# Designing a nanobody against a bacterial peptidyl-prolyl cis-trans isomerase

The target is a bacterial peptidyl-prolyl cis-trans isomerase.

Target sequence: MQEIGATKSINVPKRKPMPKAPADVAGPPADAQVTASGLASKVLKKGDGGKRPQLTDVVTVHYTGWQTNGKGFDSSVARGKPATFPLNRVIAGWSEGVQLMTIGEERRFWIPENLAYKGRQGAPQGMLVFDVELLEIK

Starting nanobody, numbered sequentially along the chain: QVKLEESGGGLVQAGGSLRLSCAASGRIFGISVMGWFRQTPGKERELVAAIAWVSDTTHYADSVKGRFTISRDNAKSTVYLQMNSLKPEDTAVYYCAAFSGILLDIYWGPGTQVTVSS

Folding the sequences together gives this model.
């Protein structure tokens, strides 16, 4: 059998590989900040120390999300383009967590399930771990 | 924001095949997973298959493994469900769904009927 027509599928050209899960993907380390809601986070790169987003803002970020077993489920880095989100339409852990950041900051979040999708069928399950870089507040 | 339009449903004999399509438009670059759910009267929607938008990750319900294949064409912003070896138990309304790993909303298509006669 020859390779007849087998190449007609068009894969999106690979832009960048999915970022590898961090060493602490399984759970927040002892030095993580934990807020009253149970959201855990750790600053990876200091931001400009200026304006923080408010809940009504739209933000531009790079982000990657993993489940606690290290399996990545989404990444703007892999897509090669930043993403924008209104903060009042994202999971609660993102709404709270991104408001802690300043522009230029990179931050890791360990978002317990009750601040994520709460077990909703078809959505990523359990605690979700994100690295987020805040690029712009609109 | 995201608009989903299904096609490809219909009537088919047991053992036959159908291919469902779901075209997405709007702000699809924020969507991380697309998939198919199905619903019979009196029951809740159940997940059939899901595919990550930017990786090779797929997931299938046990009842369809080996018979159904989910795929995507990112250039057309379209997800497909190839349904082979169809059984009367597969009869349902099939809904395309789109999720993000961070957005709260699930976006649903209007649904397409699949009927498998014995």
């Amino acid at each position: 059998m020859q390779e007849i027509g087998a190449t007609k599928s068009i894969n999106v050209p690979k832009r960048k590989p999915m970022p590898k899960a961090p060493a602490d993907v399984a759970g927040p380390p002892a030095d993580a900040q934990v807020t009253a809601s149970g959201l855990a986070s750790k600053v990876l790169k200091k931001g400009d120390g200026g304006k923080r987003p408010q809940l009504t803002d739209v933000v531009t970020v790079h982000y990657t999300g993993w489940q606690t077993n290290g399996k990545g489920f989404d990444s703007s880095v892999a897509r090669g383009k930043p993403a924008t989100f209104p903060l009042n339409r994202v999971i609660a852990g993102w709404s709270e967590g991104v408001q802690l950041m300043t522009i230029g900051e990179e931050r890791r979040f360990w978002i317990p399930e009750n601040l994520a999708y709460k077990g909703r069928q078809g959505a990523p399950q359990g605690m979700l771990v994100f690295d987020v870089e805040l690029l712009e507040i609109k | 924001q995201v608009k989903l339009e299904e096609s490809g449903g219909g009537l088919v004999q047991a053992g036959g095949s159908l291919r469902l399509s779901c075209a997405a438009s709007g702000r699809i670059f924020g969507i991380s997973v697309m998939g198919w759910f199905r619903q019979t009267p009196g029951k809740e929607r159940e997940l059939v298959a899901a595919i990550a938008w930017v990786s090779d990750t797929t997931h299938y319900a046990d009842s369809v493994k080996g018979r159904f294949t989910i795929s995507r064409d990112n250039a057309k912003s379209t997800v497909y469900l190839q349904m082979n070896s169809l059984k009367p138990e597969d009869t349902a309304v099939y809904y395309c769904a789109a999720f993000s790993g961070i957005l709260l909303d699930i976006y649903w298509g209007p649904g397409t009927q699949v009927t498998v006669s014995s």

The structures and binding effects described here, however plausible, are predictions and not measurements.

## Trial 1: Positions 57, 102 and 103

Three binder residues change together: threonine 57 to lysine, isoleucine 102 to leucine and leucine 103 to methionine. Thr57, in CDR2, grazes target Lys71. In CDR3, Ile102 rests against target Phe85, Trp94 and Phe130, and Leu103 against target Phe85 and Arg89.

The variant ranks lower than the starting design, which remains the reference. It cannot be placed confidently on the target, so no single replacement can be blamed.

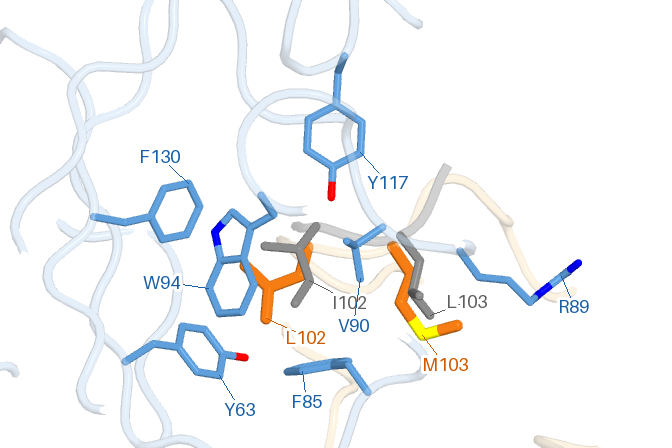
Isoleucine 102 to leucine and leucine 103 to methionine near target Phe85 and Trp94, with old side chains gray, new ones orange and target residues blue. Dashes in these pictures mark polar contacts in a single prediction; a bond that most other predictions lack is treated as absent in the text.

## Trial 2: Position 102

The replacement is isoleucine 102 to proline. Besides its aromatic contacts, Ile102 hydrogen-bonds through its backbone to target Ile91 and Tyr117.

Proline is predicted to be helpful and enters the reference. It keeps the Ile91 bond and lies against target Phe85, Val90 and Trp94, giving up Phe130 and the Tyr117 bond. Its ring may hold the loop in a shape suited to this hydrophobic pocket.

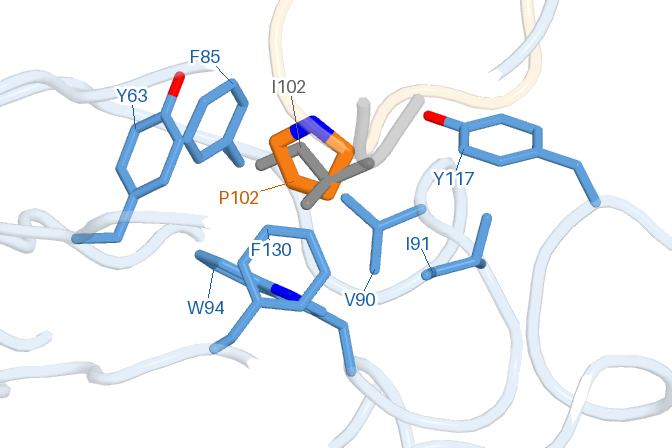
Isoleucine 102 to proline among target Phe85, Val90, Ile91 and Trp94.

## Trial 3: Position 100

This trial changes serine 100 to isoleucine in CDR3, where the serine only brushes target Phe85.

The variant ranks higher and becomes the reference. Ile100 makes no lasting contact with the target, although binder Val33 now meets target Pro124. The benefit may be indirect, perhaps through the branched side chain restricting the loop.

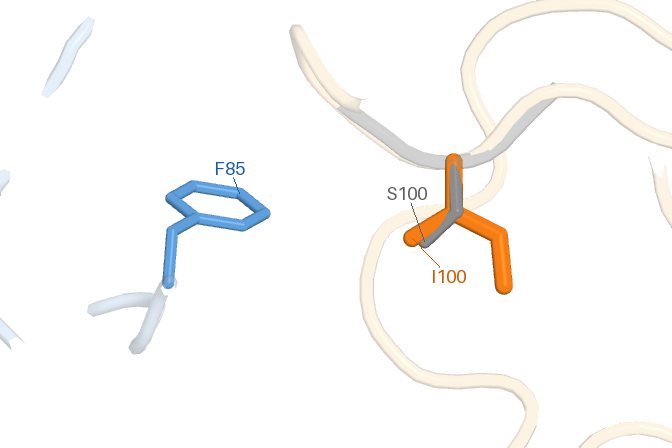
Serine 100 to isoleucine, shown with target Phe85.

## Trial 4: Position 102

Changing proline 102 to methionine puts a long, flexible side chain where the ring touches target Phe85, Val90 and Trp94.

The result is a poorer predicted binder, and proline stays. Met102 keeps the backbone bond to target Ile91 and touches Phe73, Ile91, Trp94 and Phe130, but leaves Phe85 and Val90. Since proline also outranks isoleucine, loop restraint probably matters more here than reach.

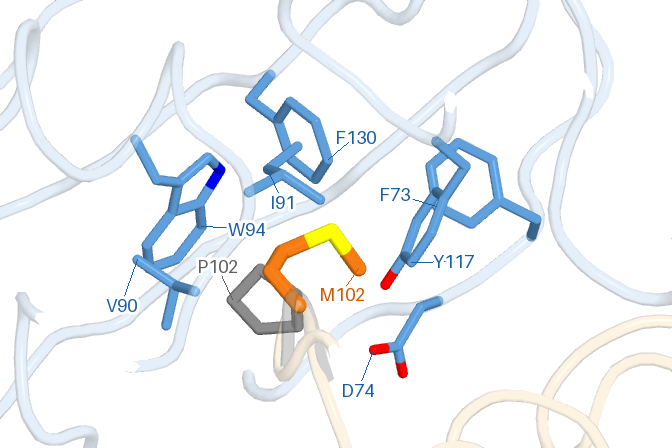
Proline 102 to methionine among target Phe73, Ile91, Trp94 and Phe130.

## Trial 5: Position 104

The replacement is leucine 104 to asparagine in CDR3. The leucine lies against target Val90 and Ile91, while its backbone hydrogen-bonds to target Arg89 and Arg120.

Asparagine is predicted to be harmless but no improvement, so leucine remains. Asn104 preserves the backbone bonds and the Ile91 contact, loses Val90 and adds a hydrogen bond to Arg120. The polar gain may offset the hydrophobic loss.

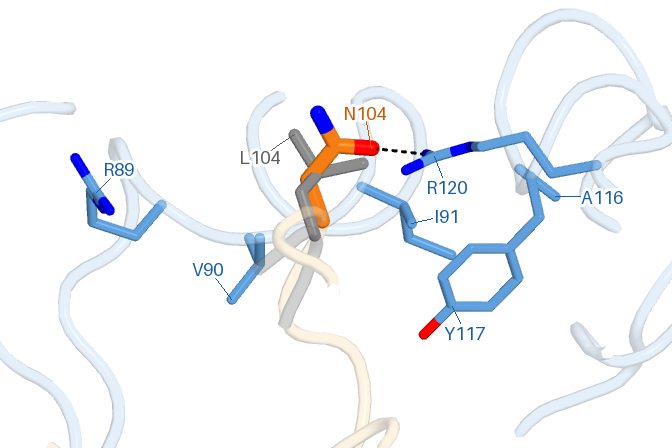
Leucine 104 to asparagine beside target Arg89, Val90, Ile91 and Arg120.

## Trial 6: Position 57

This trial changes threonine 57 to phenylalanine. The threonine has only glancing contact with target Gln67, Lys71 and Gly72.

The ranking hardly moves, and the reference stands. Phe57 leans on target Lys71, but contact with a flexible side chain at the edge of the interface probably adds little.

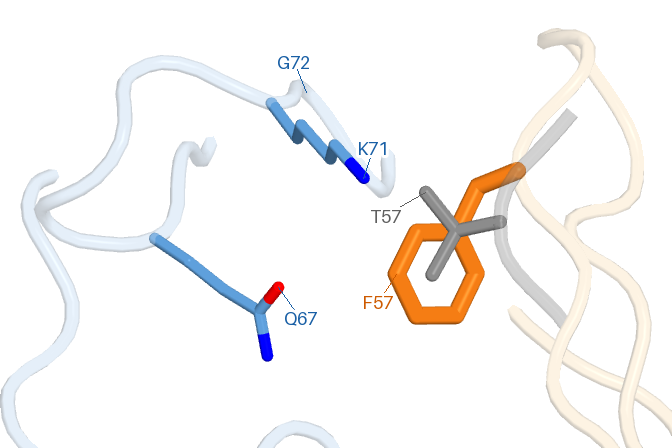
Threonine 57 to phenylalanine near target Gln67, Lys71 and Gly72.

## Trial 7: Position 103

Changing leucine 103 to isoleucine moves the branch point of a side chain that touches target Phe85 and Arg89.

The calculation has no clear preference, and leucine is kept. Ile103 preserves these contacts and the backbone bond to target Tyr117, suggesting that either shape fits. Elsewhere, binder Asn74 meets target Arg15, and binder Leu104 parts from target Val90.

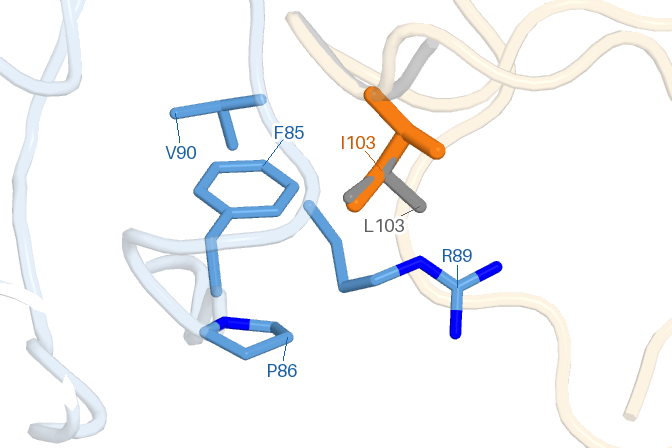
Leucine 103 to isoleucine beside target Phe85, Pro86 and Arg89.

## Trial 8: Position 33

In CDR1, the replacement is valine 33 to threonine. The valine rests on target Pro124.

The variant ranks about level with the reference and is set aside. Thr33, similar in size but polar, loses Pro124 and only skims target Gly122. The valine contact therefore seems to contribute little.

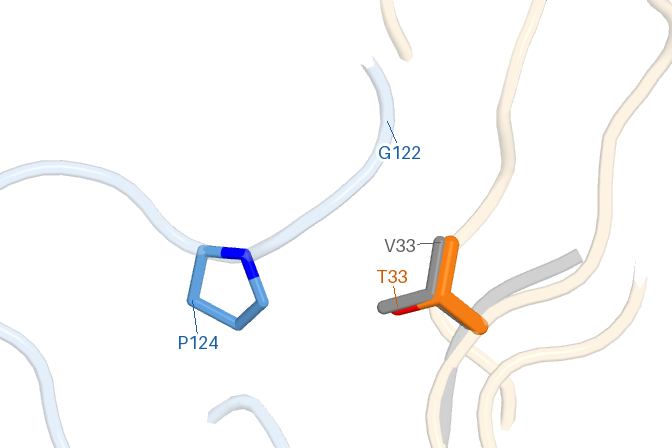
Valine 33 to threonine near target Gly122 and Pro124.

## Trial 9: Positions 55, 100 and 104

This trial combines serine 55 to proline, isoleucine 100 to valine and leucine 104 to lysine. Ser55, in CDR2, hydrogen-bonds to the backbone of target Gly72. Ile100 has no stable target partner, and Leu104 touches target Val90 and Ile91.

Together they are predicted to be harmless, without benefit, and none is retained. Pro55 trades the hydrogen bond for contact with target Met18, Gly72 and Phe73, and Val100 grazes target Phe85. Lys104 keeps the leucine's interactions and also lies along target Arg89. Binder Val33 and Val54 lose target Pro124 and Asp74, respectively, so gains and losses may cancel.

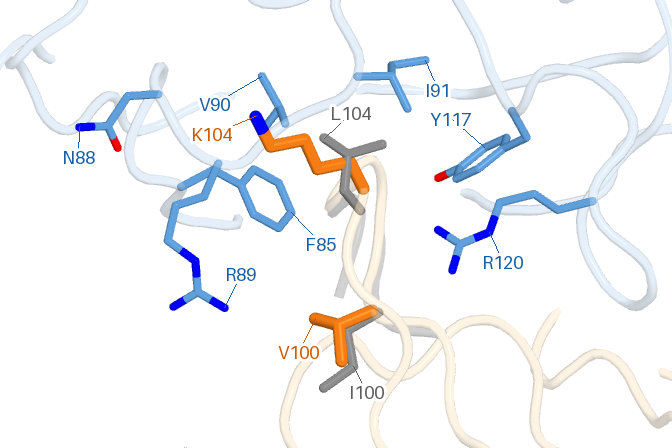
Leucine 104 to lysine and isoleucine 100 to valine, with target Phe85, Arg89, Val90 and Ile91.

## Trial 10: Position 33

Changing valine 33 to arginine puts a long, charged side chain in place of the short one touching target Pro124.

The calculation favors arginine, which joins the reference. Arg33 still touches Pro124 and also hydrogen-bonds to the backbone of target Gly122. Binder Phe99 loses target Ala123, and binder Leu103 loses its bond to target Tyr117. The likely advantage is a hydrogen-bond donor with the reach that threonine lacks.

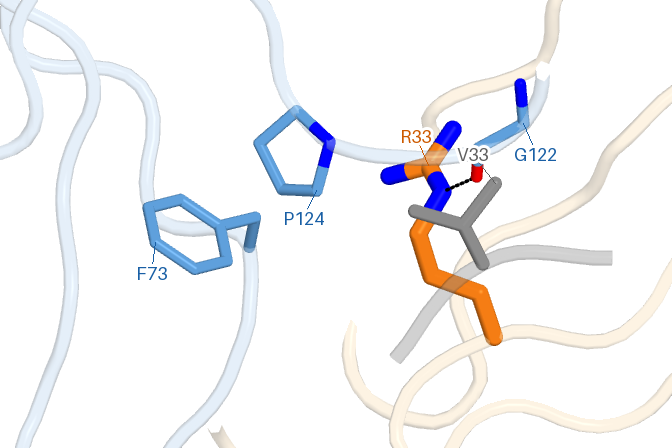
Valine 33 to arginine beside target Phe73, Gly122 and Pro124.

## Trial 11: Positions 33, 56 and 105

The replacements are arginine 33 to lysine, aspartate 56 to serine and aspartate 105 to valine. Arg33 engages target Gly122 and Pro124, Asp56 in CDR2 brushes target Arg15, and Asp105 in CDR3 forms a salt bridge with target Arg89.

The combination is predicted to be harmful and is dropped. Lys33 keeps the Gly122 bond but loses Pro124, neither Ser56 nor Val105 holds a steady contact, and binder Val54 leaves target Asp74. The missing salt bridge is a plausible cause, though this trial does not isolate it.

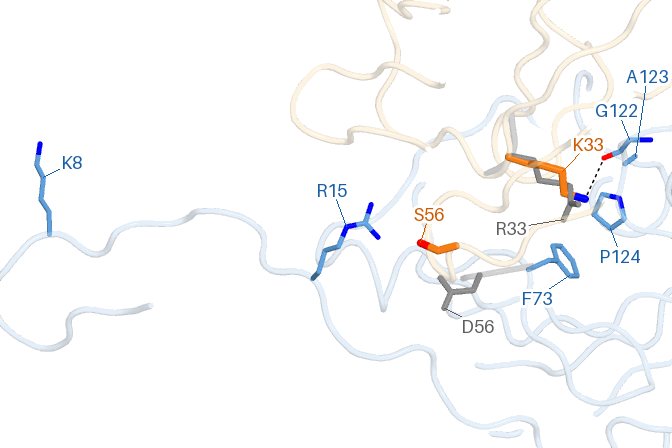
Arginine 33 to lysine and aspartate 56 to serine, with target Arg15, Gly122 and Pro124.

## Trial 12: Positions 52, 53 and 55

CDR2 receives three replacements: alanine 52 to tyrosine, tryptophan 53 to serine and serine 55 to threonine. The old contacts are all faint: Ala52 with target Phe73, Trp53 with target Arg15, and Ser55 with target Arg15 and Gly72.

This is a better predicted binder and becomes the reference. Tyr52 settles against target Phe73, the Ser53 backbone hydrogen-bonds to target Arg15, and Thr55 meets target Met18. Binder Arg33 and Leu104 gain contact with target Ala123 and Arg89, respectively, while binder Val54 and Phe99 lose target Asp74 and Gly122. A closer CDR2 fit probably explains the gain, which belongs to the set as a whole.

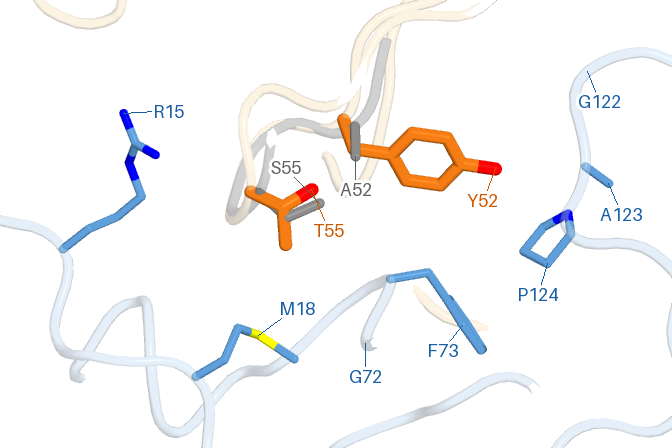
Serine 55 to threonine and alanine 52 to tyrosine, with target Arg15, Met18 and Phe73.

## Trial 13: Position 56

The replacement is aspartate 56 to phenylalanine. In the current reference, the aspartate forms a salt bridge with target Arg15.

The rank is essentially unchanged, and aspartate stays. Phe56 lies against Arg15, and binder Arg72 is no longer close to that like charge. New packing and reduced repulsion may compensate for the lost bridge.

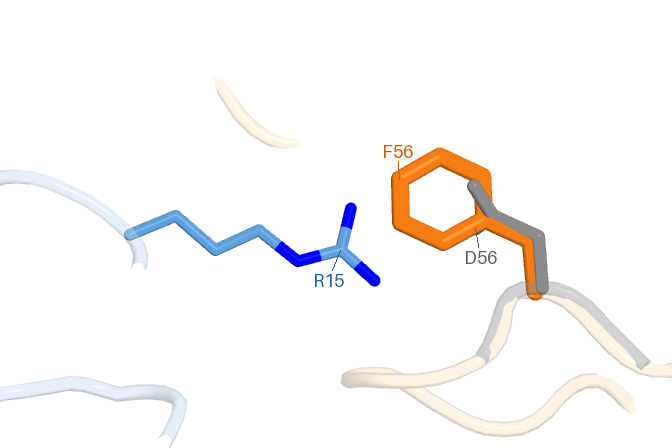
Aspartate 56 to phenylalanine beside target Arg15.

## Trial 14: Positions 101, 103 and 104

This CDR3 trial combines glycine 101 to serine, leucine 103 to phenylalanine and leucine 104 to proline. Gly101 hydrogen-bonds to target Tyr117, and Leu103 touches target Phe85 and Arg89. Leu104 lies along target Arg89, Val90 and Ile91, pairing its backbone with that of Arg89.

The variant ranks far lower and is discarded. Ser101 bonds through its backbone to target Tyr63 and touches Asp74, while Phe103 extends to target Pro86 and Val90. Pro104, however, loses target Ile91 and the pairing with Arg89. Among other shifts, the salt bridge from binder Asp105 to Arg89 disappears. Proline has no amide hydrogen to donate, which makes it a likely but unproven cause.

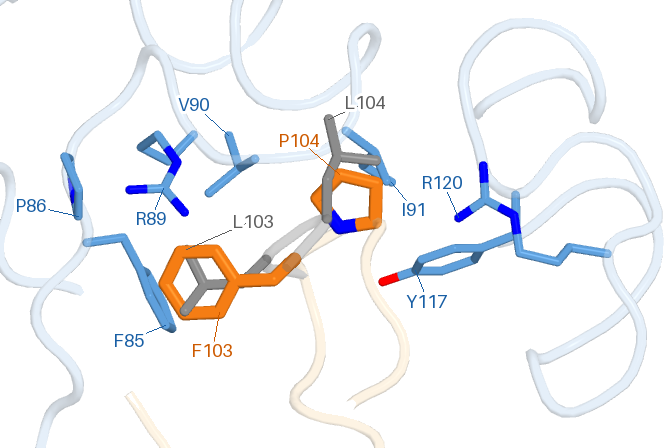
Leucine 103 to phenylalanine and leucine 104 to proline, with target Phe85, Arg89, Val90 and Ile91.

## Trial 15: Position 101

Changing glycine 101 to phenylalanine adds a large ring to a residue whose only contact is a backbone bond to target Tyr117.

The replacement is favored by the calculation and enters the reference. Phe101 nestles among target Phe73, Tyr117, Ala123 and Pro124, and its backbone now bonds to target Tyr63. The ring probably fills a hydrophobic space that glycine leaves empty. Binder Ser32 and Arg45 gain hydrogen bonds to target Asp74 and Gln121, respectively. Binder Phe99 regains target Gly122, while binder Arg33 loses Ala123.

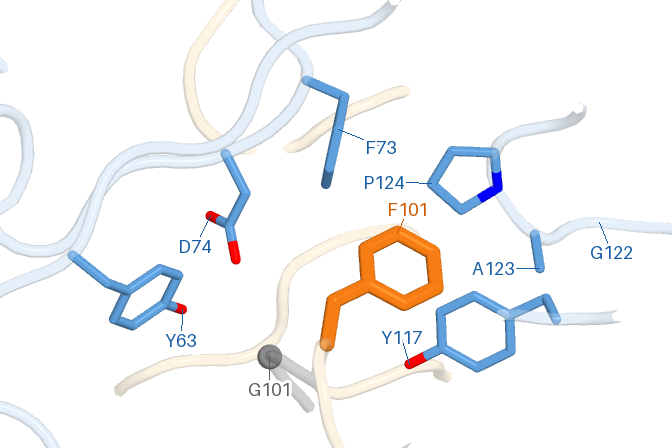
Glycine 101 to phenylalanine among target Tyr63, Phe73, Tyr117, Ala123 and Pro124.

## Trial 16: Position 99

The replacement of phenylalanine 99 by tyrosine adds a hydroxyl to a CDR3 ring resting on target Gly122.

The predicted effect is neutral, so phenylalanine remains. Tyr99 keeps that contact and hydrogen-bonds to the backbone of target Gln121. The new bond may do little more than replace bonds to water.

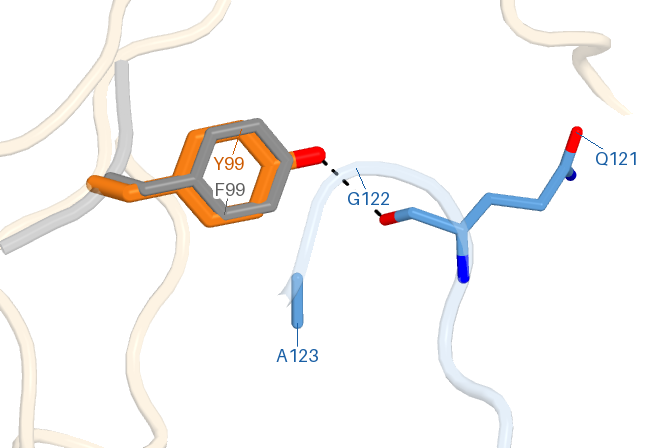
Phenylalanine 99 to tyrosine beside target Gln121, Gly122 and Ala123.

## Trial 17: Position 31

This trial changes isoleucine 31 to methionine in CDR1, where the isoleucine just reaches target Arg79.

The two designs rank about equally, and the reference is retained. Met31 has the same marginal contact, suggesting that neither side chain contributes much.

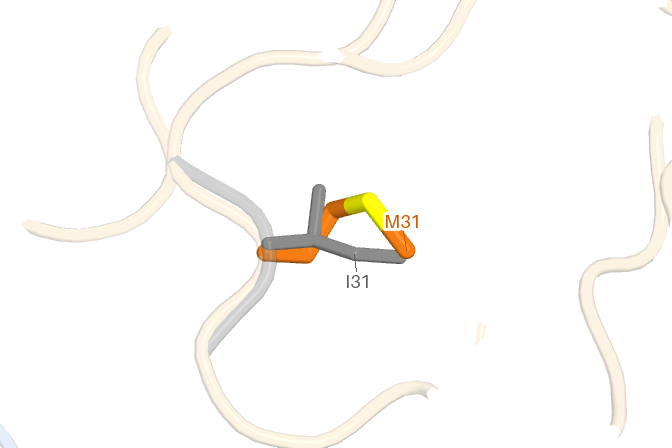
Isoleucine 31 to methionine, with no target residue close enough to be drawn.

## The final design and what the target wants

The best design is the reference from trial 15, which ranks far higher than the start. It carries Arg33, Tyr52, Ser53, Thr55, Ile100, Phe101 and Pro102, and its interface is predicted with confidence.

Final sequence: QVKLEESGGGLVQAGGSLRLSCAASGRIFGISRMGWFRQTPGKERELVAAIYSVTDTTHYADSVKGRFTISRDNAKSTVYLQMNSLKPEDTAVYYCAAFIFPLLDIYWGPGTQVTVSS

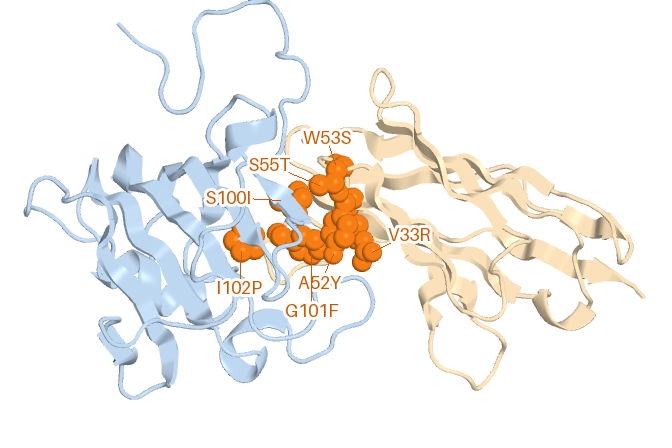
The final complex, with the target pale blue, the binder pale orange and side chains that differ from the start as orange spheres.

The predictions favor an interface centered on the binder's CDR3. Position 101 benefits from an aromatic ring against target Phe73 and Tyr117, and position 102 prefers proline to isoleucine or methionine beside target Phe85 and Trp94. Position 103 accepts leucine or isoleucine. Position 104 tolerates varied side chains that preserve its backbone pairing with target Arg89, which is also the salt-bridge partner of binder Asp105. Isoleucine is preferred to serine at 100, apparently for indirect reasons.

Around this core, the calculation favors binder Arg33 reaching the backbone of target Gly122, and the CDR2 set of Tyr52, Ser53 and Thr55 facing target Phe73, Arg15 and Met18. The replacements tried singly at binder positions 31, 56, 57 and 99 bring no predicted gain.

The predictions argue against methionine at binder position 102. Less certainly, because the evidence comes from combined replacements, they also argue against proline at 104 and removing the negative charge at 105.